# Nanobody swaps against an AsnC family protein

The target is an AsnC family protein from Rhodobacterales.

Target sequence: MRATFVQLRCKPGQTYKVAEQIMLKELHSELYSTSGDWDLLIKLYIPEDQDIGKFINEMLVDVAGVERSLTTLTFKAF

Starting nanobody, numbered sequentially along the chain: QVQLVESGGGLVQAGGSLRLSCAASGITVRSSDMAWYRQDPGKQRALVARIYFDGSIKYDDSVKGRFTISRDNAKNTVHLQMNSLKPEDTAVYYCNALRLRDPEEYWGQGTQVTVSS

The predicted pose of the binder on its target:
């Protein structure tokens, strides 16, 4: 399985509320609050036979407080 | 500790019905991909039906229209309703779970289904 990373930019003051909603989905491997231009970093392992876009959409559906997301696919772990 | 416990197998006449159940503990059915597999003697396990965490469903072509997979998220259970059973459906049926958080696959012990002609 390859890792996929999602970074979220959250509305001011909403980062921990967004994180709580993501935790309740139980789809993430790792979840961190981060400094800089993004507020949350999510590590996912998406099964090879599943649509990546659909998986991420299901993780984020009905999650209040998200302004932007950025998905980073990976190809090889060293 | 993840545990999957199947029940509902047995002996049934051709044309009859059985309902298999899988009780899950240590894993959340709502957040997992759940499946039923079958194993014939001397063969590899084969997918019968899968219900994905998002609620979408996939069936093997041989069981479409006869079998229905379902889940009860509140009871943390998965079911396989087996109708119009044929002798060819005779096999050991296994509950399978793919936990999506830190993905790992789990198997039950299996339940025997025997369909007599």

All structures and binding outcomes here are computed predictions, not measurements.

## L100I

Problem: Rate L100I as positive, negative, or null for predicted affinity.

Solution: Strongly negative, most likely, so the starting design remains the baseline. Binder L100, in CDR3, rests against the target's hydrophobic L27, P47 and F55. The mutant yields no reliable pose. Isoleucine is just as greasy but branches nearer the backbone, which suggests that shape matters here.

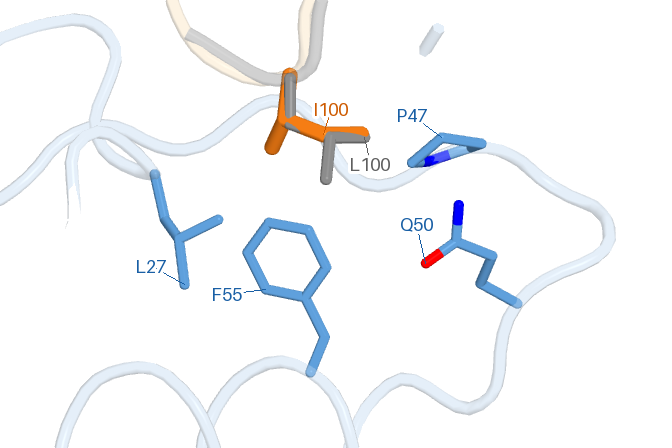
L100I beside target L27, P47, Q50 and F55, with the old side chain gray, the new one orange and target residues blue. Here and below, any dashes link polar atoms that lie close in one sampled model; only those that persist from model to model count as bonds in the text.

## T28V+S31A

Problem: How would you characterise the impact of T28V+S31A on the bound state?

Solution: It is predicted to be destabilised, and the baseline stands. In CDR1, T28 hydrogen-bonds to target E26, and S31 to the backbone of target K25. V28 and A31 lack hydroxyls and merely lean on E26, while binder D102 loses target S29. The missing hydrogen bonds may be the cost, but neither swap can be blamed individually.

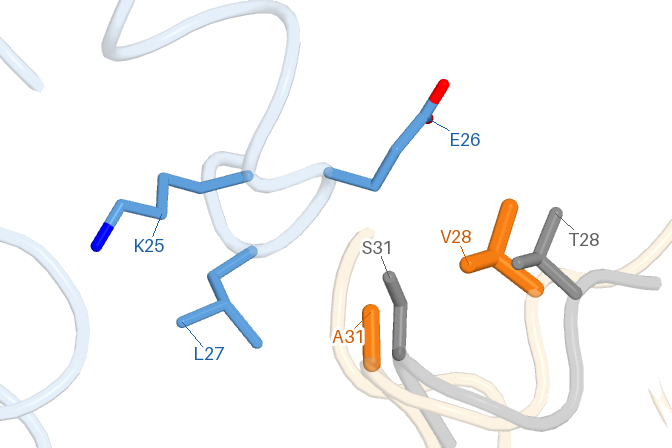
T28V+S31A with target K25, E26 and L27.

## P103W

Problem: Is the interaction with the target likely to be reinforced by P103W?

Solution: No, it is predicted to stay about the same, and P103 is kept. This CDR3 proline touches target M1 and Y45. Tryptophan adds I46, P47 and a hydrogen bond to the Y45 backbone. However, binder D54 loses its contact with target E58 and its salt bridge to target K54, and binder L98 leaves P47. Gains and losses may cancel.

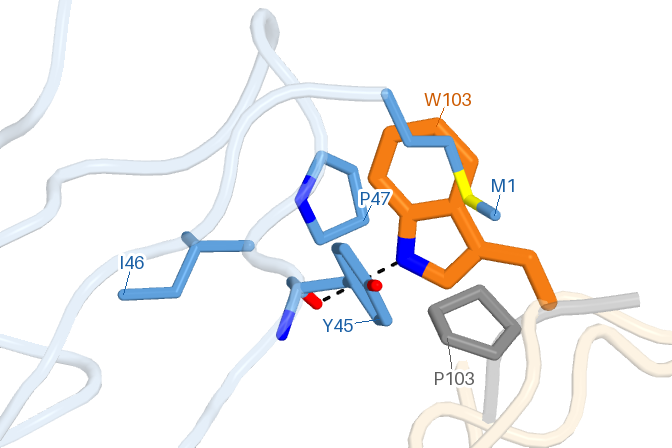
P103W with target M1, Y45, I46 and P47.

## F53Y

Problem: Is F53Y positive, negative, or null for predicted affinity?

Solution: Negative, most likely, so it is set aside. F53, in CDR2, lies against target L27 and the helix residues F55 and E58. Tyrosine keeps the ring and adds only a hydroxyl, yet no dependable pose emerges on this baseline, so contacts cannot explain the drop.

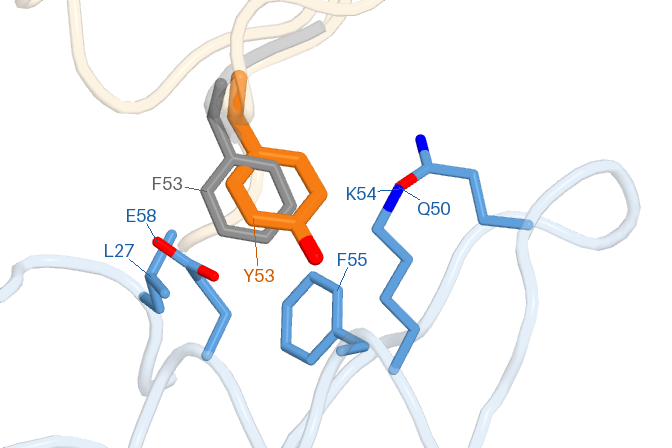
F53Y with target L27, Q50, K54, F55 and E58.

## D54K

Problem: What does D54K do to the bound state?

Solution: It is predicted to be greatly destabilised, and the baseline is unchanged. Binder D54, in CDR2, touches target E58 and forms a salt bridge with target K54. The mutant cannot be placed with confidence. Repulsion between the new lysine and the target's lysine is a plausible cause.

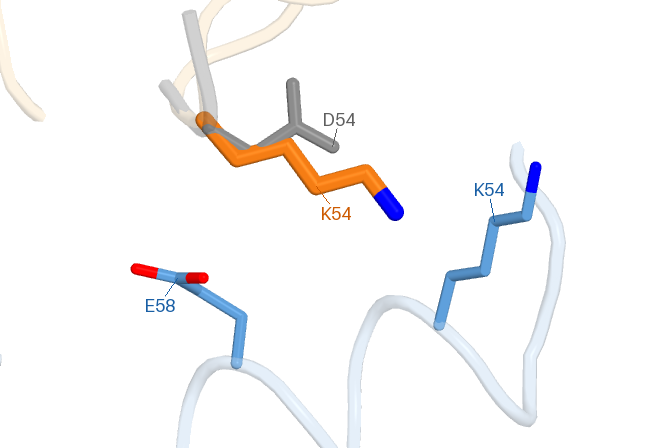
D54K with target K54 and E58.

## F53N

Problem: Is F53N likely to reinforce the interaction?

Solution: No, it is predicted to undermine it severely, so F53 stays. The model finds no convincing pose. Small, polar asparagine probably cannot replace an aromatic ring's cover over target L27, F55 and E58.

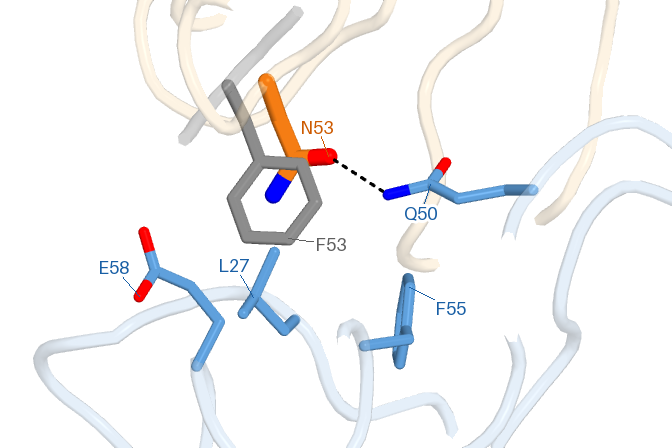
F53N with target L27, Q50, F55 and E58.

## Y52L

Problem: Rate Y52L as positive, negative, or null for predicted affinity.

Solution: Positive, most likely, and this mutant becomes the baseline. Both side chains at this CDR2 position rest on target Q50, so the differences lie elsewhere. Binder R30 and R50 gain salt bridges to target E58 and D49 respectively, and binder S56 hydrogen-bonds to target K54. Meanwhile, binder D54 loses its salt bridge and E58 contact, and binder L98 leaves target P47. The smaller leucine may let the binder settle more favorably.

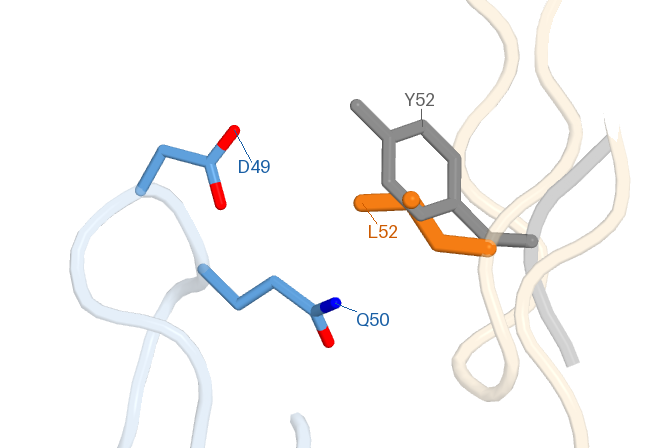
Y52L with target D49 and Q50.

## S31T

Problem: How would you characterise the impact of S31T on the bound state?

Solution: It is predicted to be heavily destabilised, so the Y52L baseline holds. Binder S31 hydrogen-bonds to the backbone of target K25, at the end of a helix. Threonine retains a hydroxyl, but no trustworthy pose results. Its extra methyl group may crowd a close approach to the target.

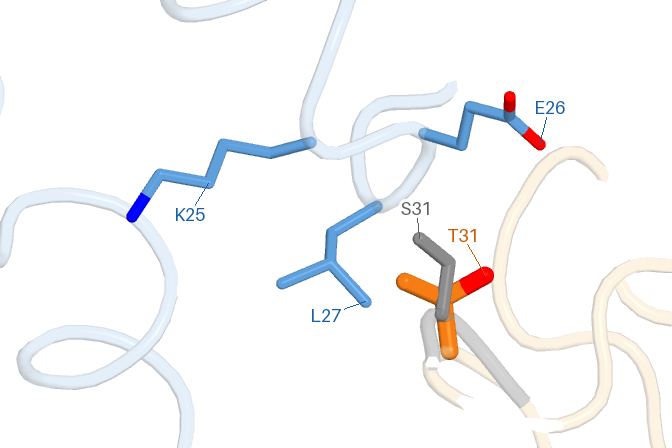
S31T with target K25, E26 and L27.

## S31F+L100M

Problem: Is the interaction likely to be reinforced by S31F+L100M?

Solution: No, it is predicted to be badly undermined, and neither swap is kept. F31 trades serine's hydrogen bond for contact with target K25 and L27, while M100 touches the same L27, P47 and F55 as leucine. Binder R101 leaves L27 and gains a backbone hydrogen bond with target S29, and binder L98 reaches target M1. Bulk at position 31 may shift the loops, though flexible methionine could also contribute.

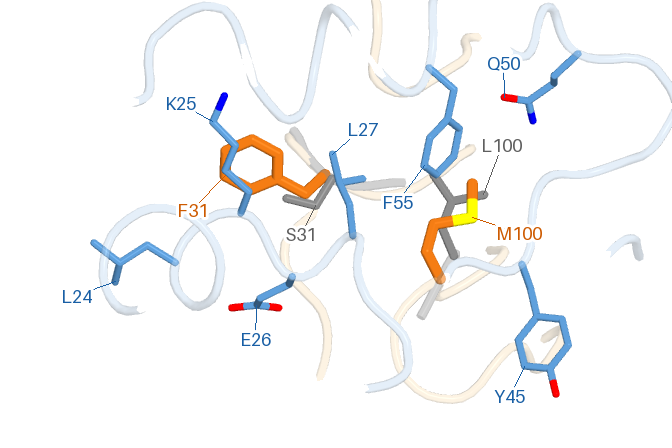
S31F+L100M with target L24, K25, E26, L27, Y45, Q50 and F55.

## D102N

Problem: Is D102N positive, negative, or null for predicted affinity?

Solution: Null, most likely, so D102 stays. On this baseline, the CDR3 aspartate only grazes target Y45. Asparagine touches and hydrogen-bonds to S29 on a target strand, and binder R101 gains a hydrogen bond to the backbone of target H28. These bonds may do little more than replace bonds to water.

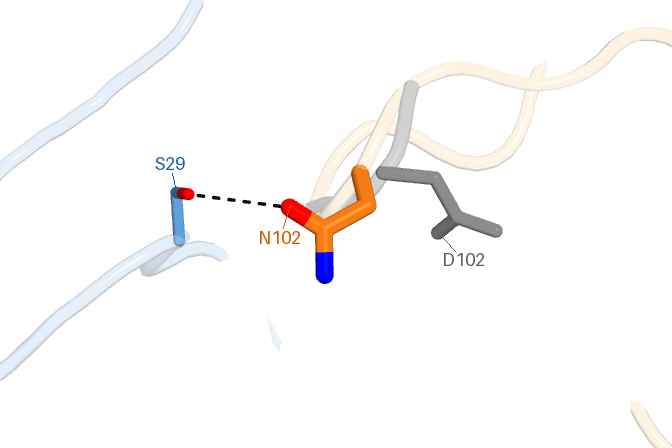
D102N with target S29.

## S56Q

Problem: How does S56Q affect the bound state?

Solution: It is predicted to be destabilised, and the swap is dropped. S56, in CDR2, hydrogen-bonds to target K54, which the longer glutamine hardly reaches. Binder R30 also loses its salt bridge, S31 its hydrogen bond, and R101 its contact with target L27. New hydrogen bonds from binder R30 to the target L24 backbone and from binder D102 to target S29 apparently fail to compensate.

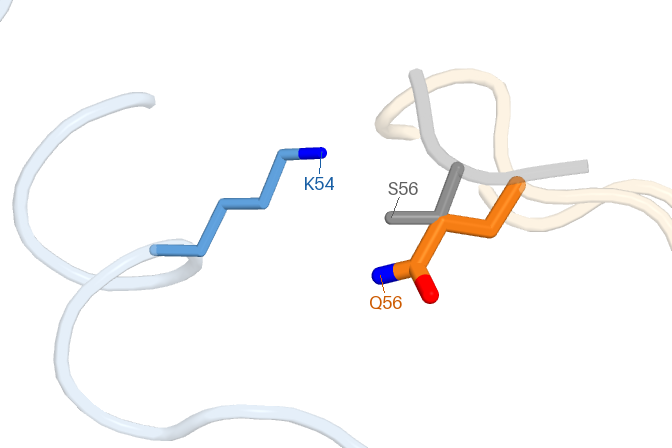
S56Q with target K54.

## R101I

Problem: Is R101I likely to reinforce the interaction?

Solution: No, it is predicted to undermine it, so R101 remains. This CDR3 arginine lies along target E26 and L27, whereas isoleucine touches only E26. Arginine's reach, and perhaps its positive charge near the glutamate, seems to suit this loop better.

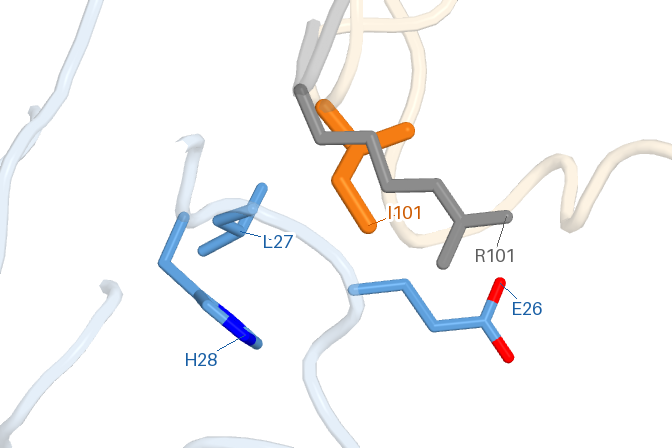
R101I with target E26, L27 and H28.

## D33Y

Problem: Rate D33Y as positive, negative, or null for predicted affinity.

Solution: Strongly negative, most likely, and the baseline stands. D33, in CDR1, hydrogen-bonds to target Q50. With tyrosine, the binding pose becomes uncertain. The large ring probably disrupts that bond and crowds a spot suited to a short polar side chain.

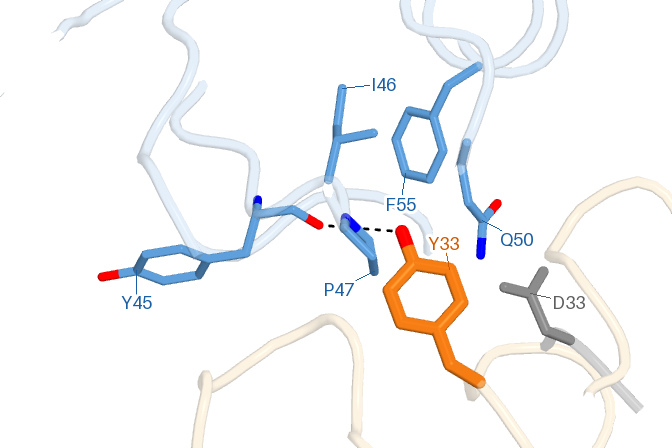
D33Y with target Y45, I46, P47, Q50 and F55.

## D54Y

Problem: How would you characterise the impact of D54Y on the bound state?

Solution: It is predicted to be stabilised, making Y52L+D54Y the baseline. Binder D54, already without its salt bridge, touches only target K54. Tyrosine spreads across target Q50, K54 and F55 and hydrogen-bonds to the backbone of D51. This broader fit appears to outweigh the loss of binder R30's salt bridge and the hydrogen bonds from binder S31 and S56.

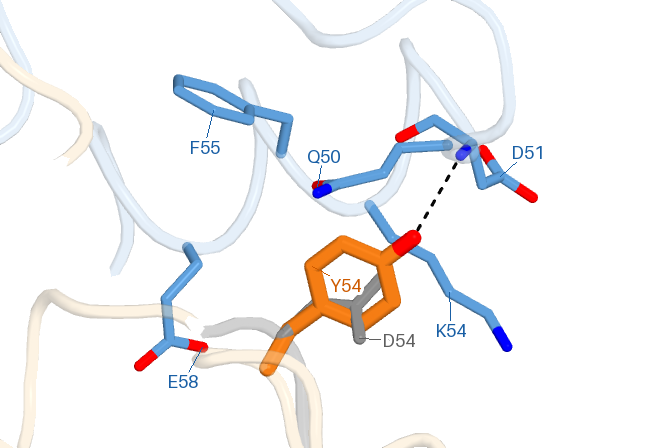
D54Y with target Q50, D51, K54, F55 and E58.

## S31R+R101N

Problem: Is the interaction likely to be reinforced by S31R+R101N?

Solution: No, it is predicted to be sharply undermined, and the baseline holds. Binder S31 now just touches target E26. R31 adds contact with K25 and hydrogen bonds to the L24 and K25 backbone, and binder Y54 and L98 reach target E58 and M1 respectively. But N101 gives up target L27, and binder T28 loses its hydrogen bond to E26. The bulky arginine may disturb CDR1, though the two swaps cannot be separated.

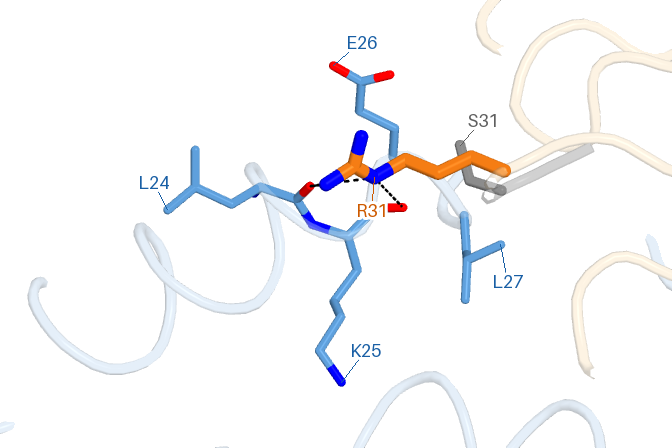
S31R with target L24, K25, E26 and L27.

## S31A+F53Y

Problem: Is S31A+F53Y positive, negative, or null for predicted affinity?

Solution: Positive, most likely, and both swaps join the baseline. A31 touches target E26 just as serine does, with no hydrogen bond left to lose. Y53 keeps the ring's contacts with target L27, F55 and E58 and adds hydrogen bonds to the backbone of E58 and M59. Binder Y54 also reaches E58. Neither swap earns sole credit. Since F53Y alone fares worse in the starting design, its effect may depend on A31, L52 or Y54.

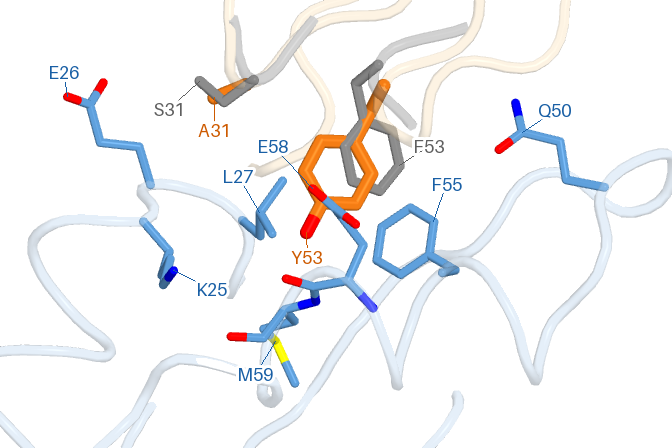
S31A+F53Y with target K25, E26, L27, Q50, F55, E58 and M59.

## R30W

Problem: What does R30W do to the bound state?

Solution: It is predicted to be destabilised, so R30 stays. This CDR1 arginine only brushes target L24, K25 and E26. Tryptophan settles against L24 and K25, and binder L98 regains target P47. However, binder Y54 loses target Q50 and its hydrogen bond to the D51 backbone. New contact at the edge may pull the binder away from a more valuable one.

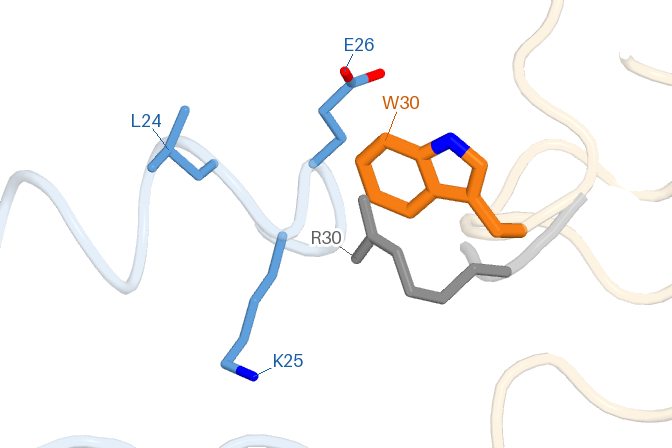
R30W with target L24, K25 and E26.

## Y54A+R101N

Problem: Is Y54A+R101N likely to reinforce the interaction?

Solution: No, it is predicted to undermine it, and neither swap is adopted. Binder A54 retains only target K54, giving up Q50, F55, E58 and the D51 backbone bond. N101 keeps target E26 and L27 and hydrogen-bonds to the E26 backbone. Binder R30 regains its salt bridge and L98 its P47 contact, but binder D33 comes close to the like-charged target D49. Losing the ring is a plausible cause, though it is not tested alone.

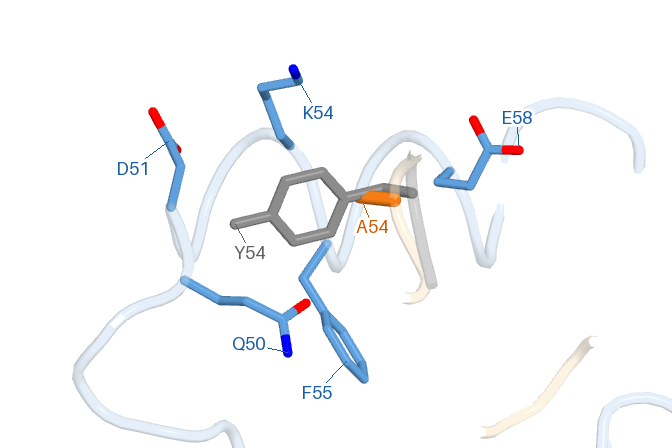
Y54A with target Q50, D51, K54, F55 and E58.

## What this target wants from a binder

The best design carries S31A+Y52L+F53Y+D54Y. It has a confidently modelled interface and is predicted to bind far better than the start.

Its sequence: QVQLVESGGGLVQAGGSLRLSCAASGITVRASDMAWYRQDPGKQRALVARILYYGSIKYDDSVKGRFTISRDNAKNTVHLQMNSLKPEDTAVYYCNALRLRDPEEYWGQGTQVTVSS

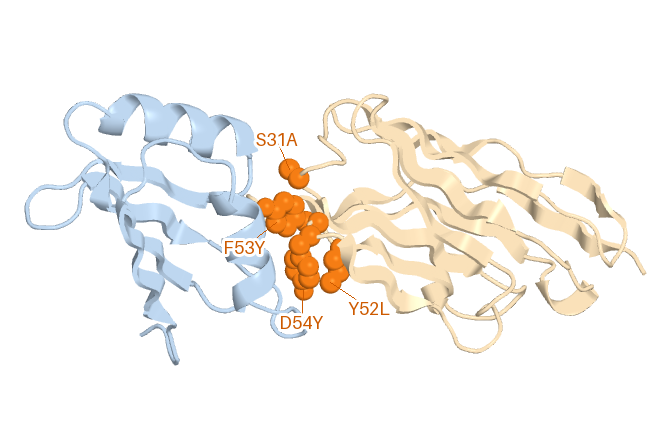
The whole final complex, with the target pale blue, the binder pale orange and side chains that differ from the start as orange spheres.

The predictions favor covering the target's hydrophobic L27, P47 and F55 with binder L100 and an aromatic ring at binder position 53. In the final setting, tyrosines at 53 and 54 combine broad contact with hydrogen bonds to the target backbone, at E58 and M59 for the first and D51 for the second. Beside them, leucine is preferred to tyrosine at 52.

Around this core, the predictions favor short polar side chains at binder 28 and 33, bonding to target E26 and Q50 respectively. They also favor a very small residue at 31 and a long arginine at 101, lying along target E26 and L27. Positions 102 and 103 tolerate the swaps tried, without gain.

The computed results argue against isoleucine at binder 100, asparagine at 53, lysine at 54 and bulk at 31 or 33, and less strongly against enlarging 30 or 56. Extra contacts alone do not ensure better predicted binding, so each swap is best judged by what it does to the whole interface.